Scientist: The target is an Rrf2 family protein from Slackia: MQISTRFTLAVHSLLYIVRFSGDCRVTSKRVAASTGANPVVIRRLFCQLKDAGIIMVEPGVGGASVVKNYDEVTLLDVFRAVESTESNLFAFHDSPNSDCPIGGAIHKILDGELEAAQRALENRLRQTTLQDLLGRLPS

The starting binder is an antibody Fv: VH: QVQLVQSGAEVKKPGASVKVSCKASGYTFTSYFIHWVRQAPGQGLEWMGYIQPAIGVAKYNEKFKGKATMTSDTSASTAYMELSSLRSDDTAVYYCARVRRGRVPMDYWGQGTTVTVSS VL: DIVMTQSPSTLSASVGDRVTITCKASQSIDKALAWYQQKPGKAPKLLISDADTLQSGVPSRFSGSGSGTEFTLTISSLQPDDFATYFCQQPYNTPWTFGQGTKLEIK

The predicted pose of the binder on its target:
């Protein structure tokens, strides 16, 4: 699976919700206007973030708020909430020819490197919290 | 249980400043907004603004911009409101109240702090 | 700014009466309307949120209704403890605004 724009849209949405939920009802339409994305996409992201327990959405009126403590939400948590559950950075080609010396060995040769790259990505995303990003917002 | 305890009454001269405190207990301080409301003698309620302790961002009613400064100390679970350049028409009771995340009304209020400005 | 207008400003009634207080918003606020009760020398107490949702511990004789621009608070059978000033308030958009209040007095 390829990393999509869903992750950055989700982070943008969370920052917006925290910054503005005290001022007005924060709907998917308001967030969509800030992100430049289609409101349908933002509504789907709201559902994923709600299912992950990061936000709540008020019934009927639809306003969103962040319910987890901001220092307990890592970028990895957001990534996992909005990407597929078995996502890997790299897709592997299907059915290499096992009768070929290269095709028969390619998984053994490469799997460790892809795993290491994946873990490096996840470890980096784990190091940054929503609170860290909020601290970088302009006054 | 949930409690907001405000600092005691203040008597000030015009031109002075005052800092009212609002100490929260019985809940996670950084999970809620603190709003400030004033009530002049014999008058109704007037919203002044809020502080969001989790991120240190304040929002002011335009009427009180430059008059009020809202801050918080998360390690002390305390919100503050400072009023500067006091005038006699700043005489009022000042309330703090908490607001759950999102757009919901003020469910718990402090007892109020009377500020009297007289020459 | 959203202006909240309450009526009446003062209401005299007897124990057991049904009383109604009206609040009008200058623009639609959907159902984002709260009612508070304030007794002399005390902080306001939240009675109703979202126009019609009764707060925990508030007697069932209190009820709210409305949406859009017109809202009502009803006390179905007035009790002696209900003497107070009542405020409506919109938490729809900042600046948050209150009605001017309705003082409920016993005859």
């Amino acid at each position: 699976m390829q990393i999509s724009t869903r992750f950055t849209l989700a982070v943008h949405s969370l920052l917006y919700i925290v910054r503005f939920s005290g001022d007005c009802r924060v709907t998917s339409k308001r967030v969509a206007a800030s992100t430049g994305a289609n409101p349908v996409v933002i509504r789907r992201l709201f559902c994923q973030l709600k299912d992950a327990g990061i936000i709540m959405v008020e019934p009927g009126v639809g306003g969103a708020s962040v319910v987890k403590n901001y220092d307990e939400v890592t970028l990895l948590d957001v990534f996992r909430a909005v990407e597929s559950t078995e996502s890997n950075l790299f897709a592997f080609h299907d059915s290499p020819n096992s009768d070929c010396p290269i095709g028969g060995a390619i998984h053994k040769i490469l799997d460790g490197e892809l795993e290491a790259a994946q873990r490096a990505l996840e470890n980096r995303l784990r190091q940054t919290t929503l609170q860290d990003l909020l601290g970088r917002l302009p006054s | 249980q949930v409690q907001l305890v405000q600092s005691g009454a203040e008597v000030k001269k015009p031109g002075a400043s005052v800092k009212v405190s609002c100490k929260a207990s019985g809940y996670t301080f950084t999970s809620y907004f603190i709003h400030w409301v004033r009530q002049a003698p014999g008058q109704g309620l007037e919203w002044m603004g809020y502080i969001q302790p989790a991120i240190g961002v304040a929002k002011y009613n335009e009427k009180f911009k430059g008059k009020a400064t809202m801050t918080s100390d998360t390690s002390a679970s305390t919100a503050y409101m400072e009023l500067s350049s006091l005038r006699s028409d700043d005489t009022a009771v000042y309330y703090c109240a908490r607001v759950r995340r999102g757009r919901v009304p003020m469910d718990y209020w402090g007892q109020g702090t009377t500020v009297t400005v007289s020459s | 700014d959203i202006v909240m207008t309450q009526s009446p400003s003062t209401l005299s009634a007897s124990v057991g009466d049904r009383v109604t207080i009206t609040c009008k918003a200058s623009q639609s606020i959907d159902k984002a309307l709260a009612w508070y009760q304030q007794k002399p020398g005390k902080a306001p107490k939240l009675l109703i949120s979202d126009a019609d949702t009764l707060q925990s511990g508030v007697p069932s004789r209190f009820s709210g209704s409305g949406s859009g621009t017109e809202f009502t608070l009803t006390i179905s059978s007035l009790q002696p403890d209900d003497f107070a000033t009542y405020f409506c308030q919109q938490p729809y958009n900042t600046p948050w605004t209150f009605g001017q209040g309705t003082k409920l007095e016993i005859k």

Where do they meet?

Colleague: Around target residues Val18 to Arg25, plus Tyr70 and Leu134. Binder residues carry H: or L: for heavy or light chain and are numbered sequentially along each; target residues have no prefix. Every structure and outcome here is a computed prediction, with no laboratory measurement behind it. Each variant is compared with the template, the best design so far.

Scientist: H:Val57 in CDR-H2 grazes Arg19, and H:Arg101 in CDR-H3 rests against Tyr70. Does H:Val57Tyr + H:Arg101Leu undermine what the template does well?

Colleague: No, it is predicted to keep pace, and the template stays. The tyrosine lies against Arg19, while the leucine meets Ser65 and bonds to it through its backbone. The replacements could be neutral or could cancel out.

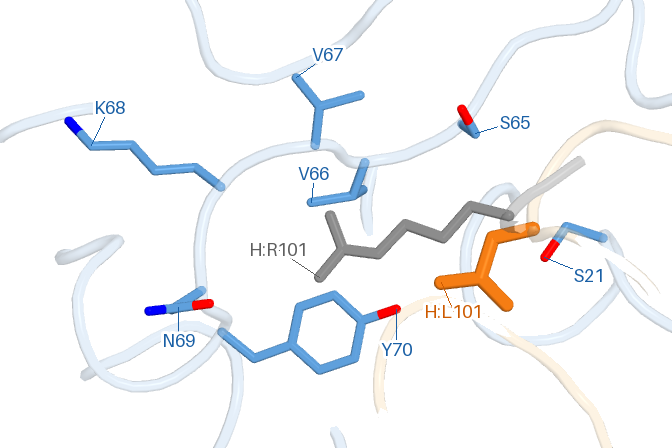
H:Arg101Leu near Ser65 and Tyr70, with the old side chain gray, the new one orange and target residues blue. In every panel, a dashed line is a polar contact in that particular model; the text goes by what most predictions agree on, which may be fewer bonds.

Scientist: H:Arg103 has no stable contact, while L:Thr94 in CDR-L3 touches Asp23 and shares a backbone hydrogen bond with it. How does H:Arg103Trp + L:Thr94His affect recognition?

Colleague: Predicted recognition looks essentially the same. The pose shifts, with tryptophan covering Ser21, Cys24, Arg25, Glu58 and Ser65, and histidine bonding to the Gly22 backbone. H:Gln52 and H:Ile55 lose Tyr70, which may offset the gains.

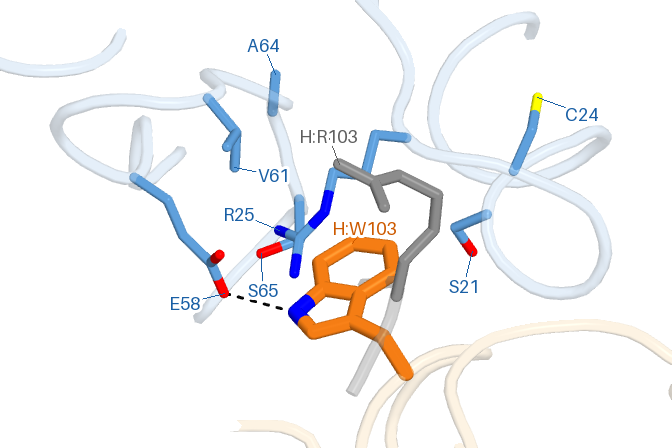
H:Arg103Trp with Ser21, Cys24, Arg25 and Glu58.

Scientist: H:Tyr50 in CDR-H2 sits against Gly22 and hydrogen-bonds to Asp23. Suppose H:Tyr50Leu is introduced. What happens to binding?

Colleague: Little change is predicted. Leucine contacts Asp23, H:His35 bonds to the Gly22 backbone and H:Val104 reaches Cys24, perhaps compensating for lost hydrogen bonds to Asp23 and Tyr70.

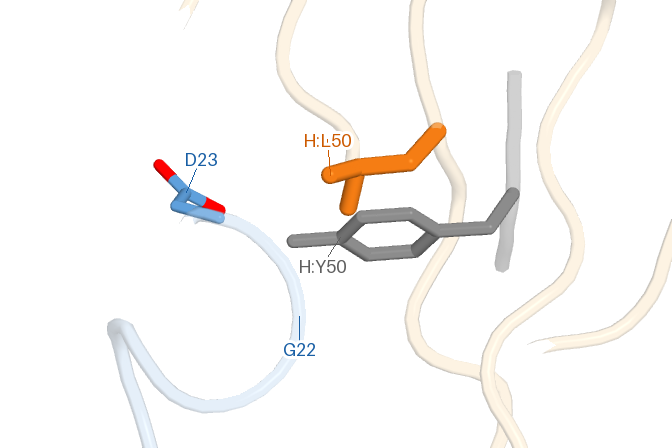
H:Tyr50Leu beside Gly22 and Asp23.

Scientist: H:Phe33 in CDR-H1 covers Gly22, and H:Gln52 in CDR-H2 hydrogen-bonds to Tyr70. Does H:Phe33Gln + H:Gln52Thr outperform the template?

Colleague: No, it is predicted to underperform, and no reliable pose emerges. Glycine leaves backbone exposed for a flat ring to cover, and threonine may be too short to reach Tyr70, so either replacement could be responsible.

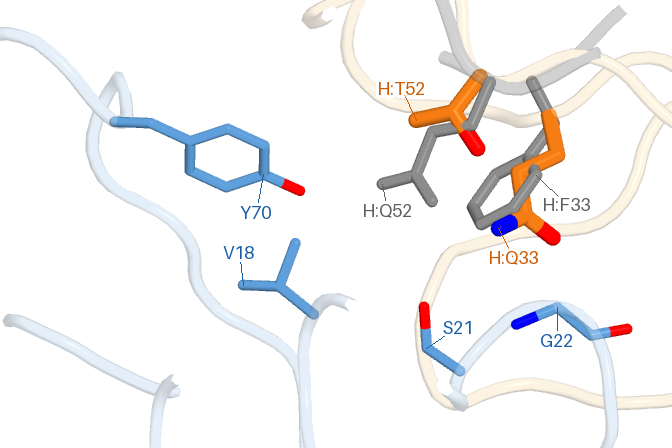
H:Phe33Gln + H:Gln52Thr with Gly22 and Tyr70.

Scientist: L:Ala32 in CDR-L1 has no lasting contact. Does L:Ala32Asp undermine the template?

Colleague: No, it builds on it, with far better predicted binding, and becomes the template. Aspartate forms a salt bridge with Arg25, and H:Val104 settles against Cys24. Pairing with that positive charge probably helps seat this version of the binder.

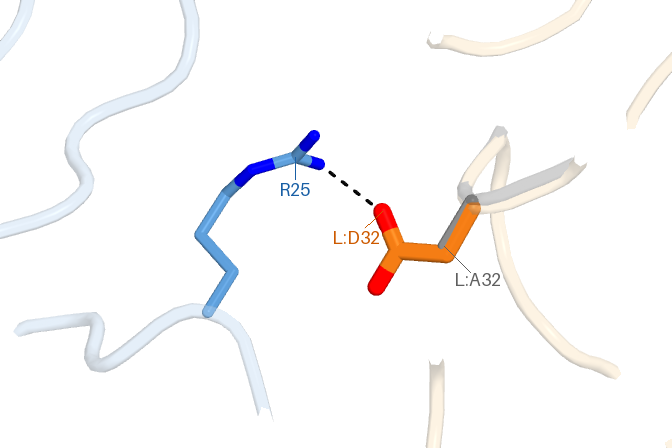
L:Ala32Asp beside Arg25, with the old binder laid onto the new pose.

Scientist: H:Arg101 now hydrogen-bonds to Tyr70 and the Val66 backbone, while L:Pro91 in CDR-L3 brushes Asp23 and Cys24. I wonder how H:Arg101Phe + L:Pro91Arg affects recognition.

Colleague: Recognition suffers in the prediction. Phenylalanine lies against Ser21, Ser65 and Val66 without those bonds, and the new arginine only skims Asp23 to Arg25. L:Asp30 gains a salt bridge to Arg25, but L:Asp50 loses one, and H:Val104 leaves Cys24 and Arg25. Added positive charge near Arg25 may contribute.

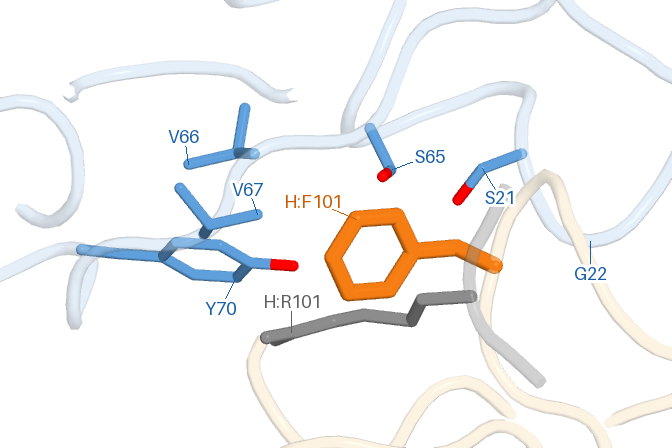
H:Arg101Phe with Ser21, Ser65, Val66 and Tyr70.

Scientist: H:Tyr50 touches Gly22 and bonds to Asp23, and L:Asp32 pairs with Arg25. What would H:Tyr50Thr + L:Asp32Glu do to binding?

Colleague: It is expected to weaken. Glutamate keeps the salt bridge, while threonine hardly reaches Asp23. The cost could come from threonine's poor fit or from accommodating a longer acid.

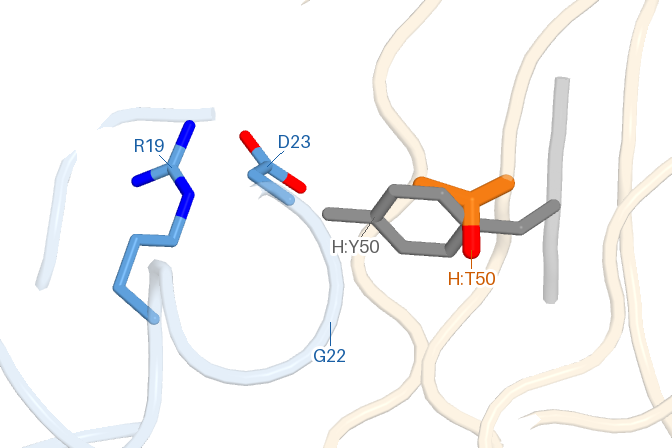
H:Tyr50Thr near Arg19, Gly22 and Asp23.

Scientist: In CDR-L3, L:Asn93 hydrogen-bonds to Arg30 and L:Thr94 rests on Asp23. Does L:Asn93Tyr + L:Thr94His outperform the template?

Colleague: No, its predicted binding is far worse, with no dependable pose. Two rings may crowd a loop where small polar groups fit. The histidine is tolerated in an earlier variant, which casts suspicion on the tyrosine, although the background differs.

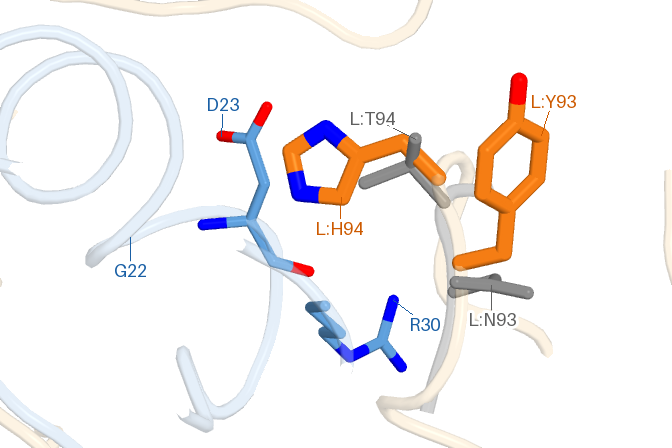
L:Asn93Tyr + L:Thr94His with Gly22, Asp23 and Arg30.

Scientist: H:Gln52 now grazes Val18 and Tyr70, while H:Gly102 in CDR-H3 skims Ser21, Glu58 and Gly63 to Ser65. Does H:Gln52Asn + H:Gly102Ala undermine the template?

Colleague: Yes, severely, according to the prediction, and the binder cannot be placed with confidence. The loop may need glycine's size or backbone freedom, though the shorter amide could also matter.

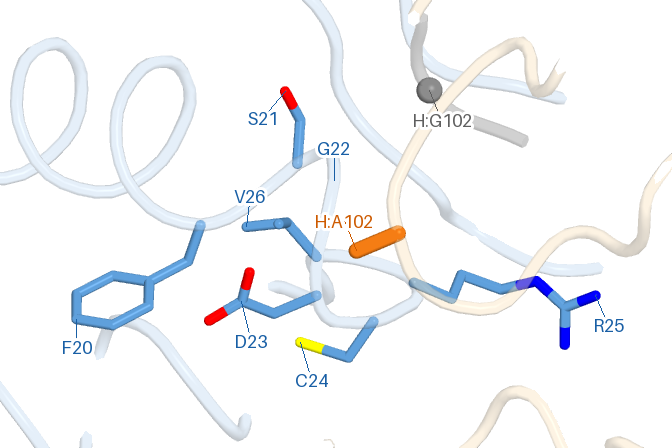
H:Gly102Ala near Ser21 to Arg25, with the variant laid onto the earlier design's pose.

Scientist: Given those light H:Gln52 contacts and the H:Arg101 bonds to Val66 and Tyr70, what does H:Gln52Asp + H:Arg101Phe do to recognition?

Colleague: Modelled recognition is about the same. Aspartate has no steady partner, and phenylalanine just brushes Glu58 and Ser65. New links from H:Lys59 to the Arg19 backbone and L:Asp30 to Lys29 may compensate. This hints that L:Pro91Arg is the costlier half of the earlier phenylalanine pair.

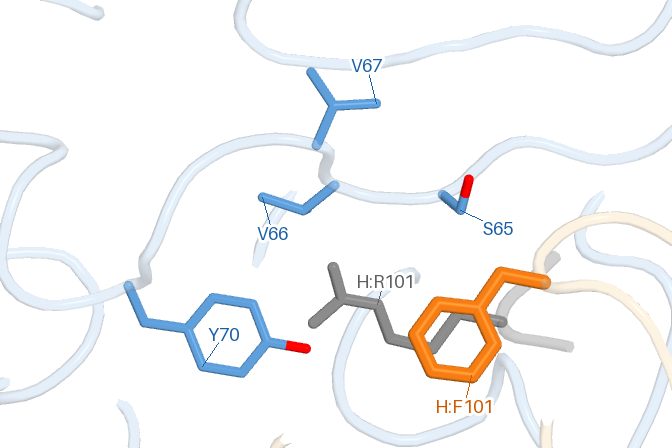
H:Arg101Phe beside Ser65, Val66 and Tyr70.

Scientist: L:Trp96 in CDR-L3 presses against Asp23 and hydrogen-bonds to its backbone. Suppose the replacement is L:Trp96Tyr.

Colleague: Binding is predicted to weaken. Tyrosine bonds to the Gly22 backbone instead, and H:Arg103 comes close to the like-charged Arg25. Tryptophan's broad ring and its NH donor seem better placed to hold Asp23.

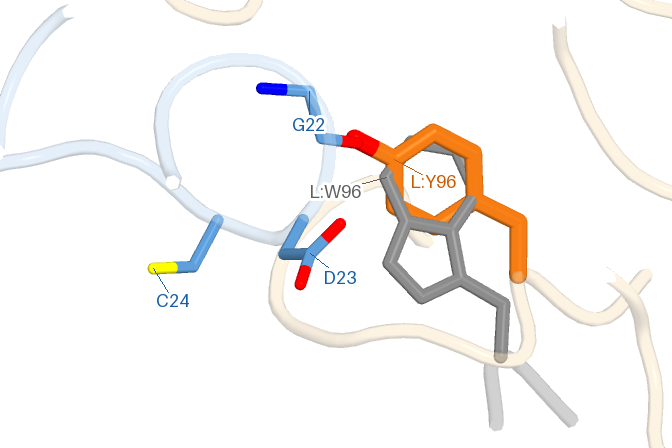
L:Trp96Tyr with Gly22, Asp23 and Cys24.

Scientist: H:Tyr50 still contacts Gly22 and Asp23, while H:Val57 has no stable partner. Does H:Tyr50Asp + H:Val57Tyr outperform the template?

Colleague: Yes, it is predicted to, and both replacements carry forward. H:Tyr57 lies against Arg19 and Leu137 and hydrogen-bonds to Arg19 and the Pro138 backbone. H:His35 and H:Gly102 gain bonds to the Gly22 and Ser21 backbones, respectively. These gains may outweigh repulsion between H:Asp50 and Asp23, but neither replacement is tested alone.

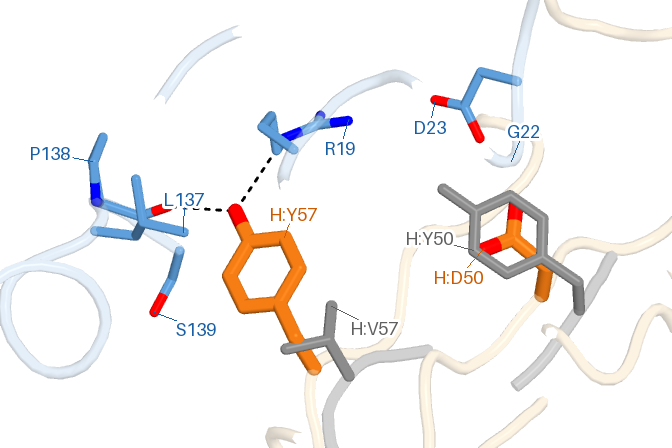
H:Tyr50Asp + H:Val57Tyr with Arg19, Asp23, Leu137 and Pro138.

Scientist: H:Arg101 bonds to the Val66 backbone and leans on Tyr70. Does H:Arg101Asp undermine this template?

Colleague: Yes, predicted binding drops. Aspartate merely grazes Ser21, and H:Val104 loses Cys24. H:Arg103 pairs with Glu58 but also approaches Arg25. A short acid probably offers neither arginine's reach and hydrogen-bond donors nor the nonpolar surface of leucine or phenylalanine.

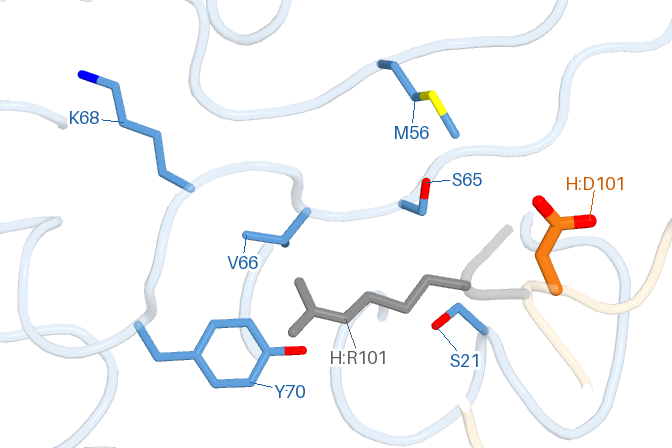
H:Arg101Asp near Ser21, Val66 and Tyr70.

Scientist: H:Lys59 in CDR-H2 forms a salt bridge with Asp23 and bonds to the Arg19 backbone, close to that arginine's charge. H:Val104 in CDR-H3 touches Cys24. How does H:Lys59Ser + H:Val104Ile affect recognition?

Colleague: Predicted recognition improves, making this the template. Serine hydrogen-bonds to Arg19, while H:Tyr57 loses its bond there. Isoleucine stays on Cys24, and the H:Ala54 backbone bonds to Gln131. Less repulsion, fuller packing or both could explain it.

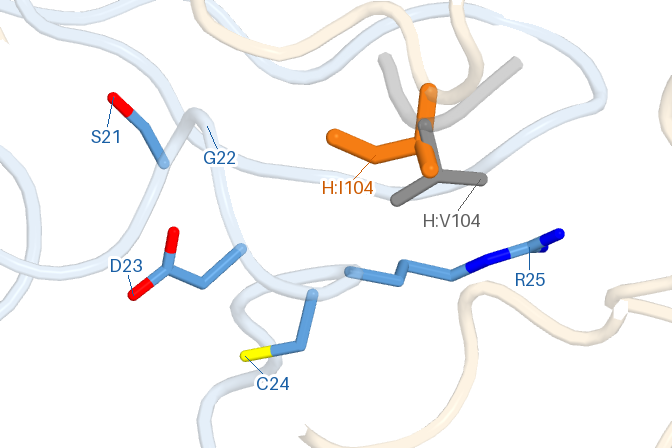
H:Val104Ile beside Cys24 and its neighbours.

Scientist: L:Asp32 still pairs with Arg25. What would the reversal, L:Asp32Ala, do to binding?

Colleague: Hardly any change is predicted, so the template keeps aspartate. Alanine loses the salt bridge, and the contacts do not explain why that matters so little here. Perhaps the added heavy-chain contacts now hold the pose without it.

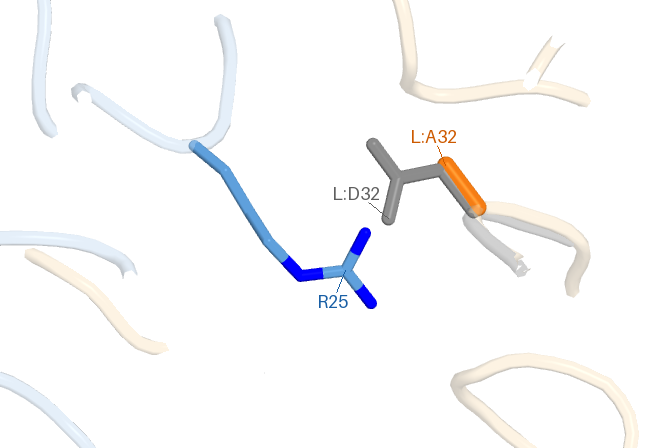
L:Asp32Ala beside Arg25.

Scientist: Which design is best overall?

Colleague: The one carrying H:Tyr50Asp + H:Val57Tyr + H:Lys59Ser + H:Val104Ile + L:Ala32Asp. It has a confidently modelled interface and far better predicted binding than the start: VH: QVQLVQSGAEVKKPGASVKVSCKASGYTFTSYFIHWVRQAPGQGLEWMGDIQPAIGYASYNEKFKGKATMTSDTSASTAYMELSSLRSDDTAVYYCARVRRGRIPMDYWGQGTTVTVSS VL: DIVMTQSPSTLSASVGDRVTITCKASQSIDKDLAWYQQKPGKAPKLLISDADTLQSGVPSRFSGSGSGTEFTLTISSLQPDDFATYFCQQPYNTPWTFGQGTKLEIK

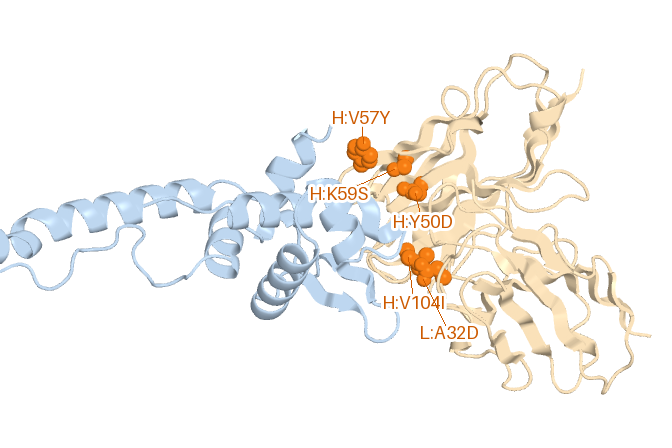
The final complex, with the target pale blue, the binder pale orange and side chains that differ from the start as orange spheres.

Scientist: What does this target want from a binder?

Colleague: The predictions favor close cover of Ser21 to Cys24, with aromatic rings at H:Phe33 and L:Trp96, tiny H:Gly102 and a branched hydrophobe at H:104. Near Arg19 they favor H:Tyr57 and small, neutral H:Ser59, and near Arg30 and Asp23, compact polar L:Asn93 and L:Thr94. Apart from L:Trp96, these preferences rest on paired replacements.

H:Arg101 suits Val66 and Tyr70, though hydrophobic substitutes keep pace in some pairs. Arg25 is met by acids at L:32 and L:50, with L:Asp32 mattering greatly in the starting design and little in the final one. The predictions argue against aspartate at H:101 and tyrosine at L:96 and, less certainly, against bulky side chains at L:91 or L:93 and any side chain at H:102.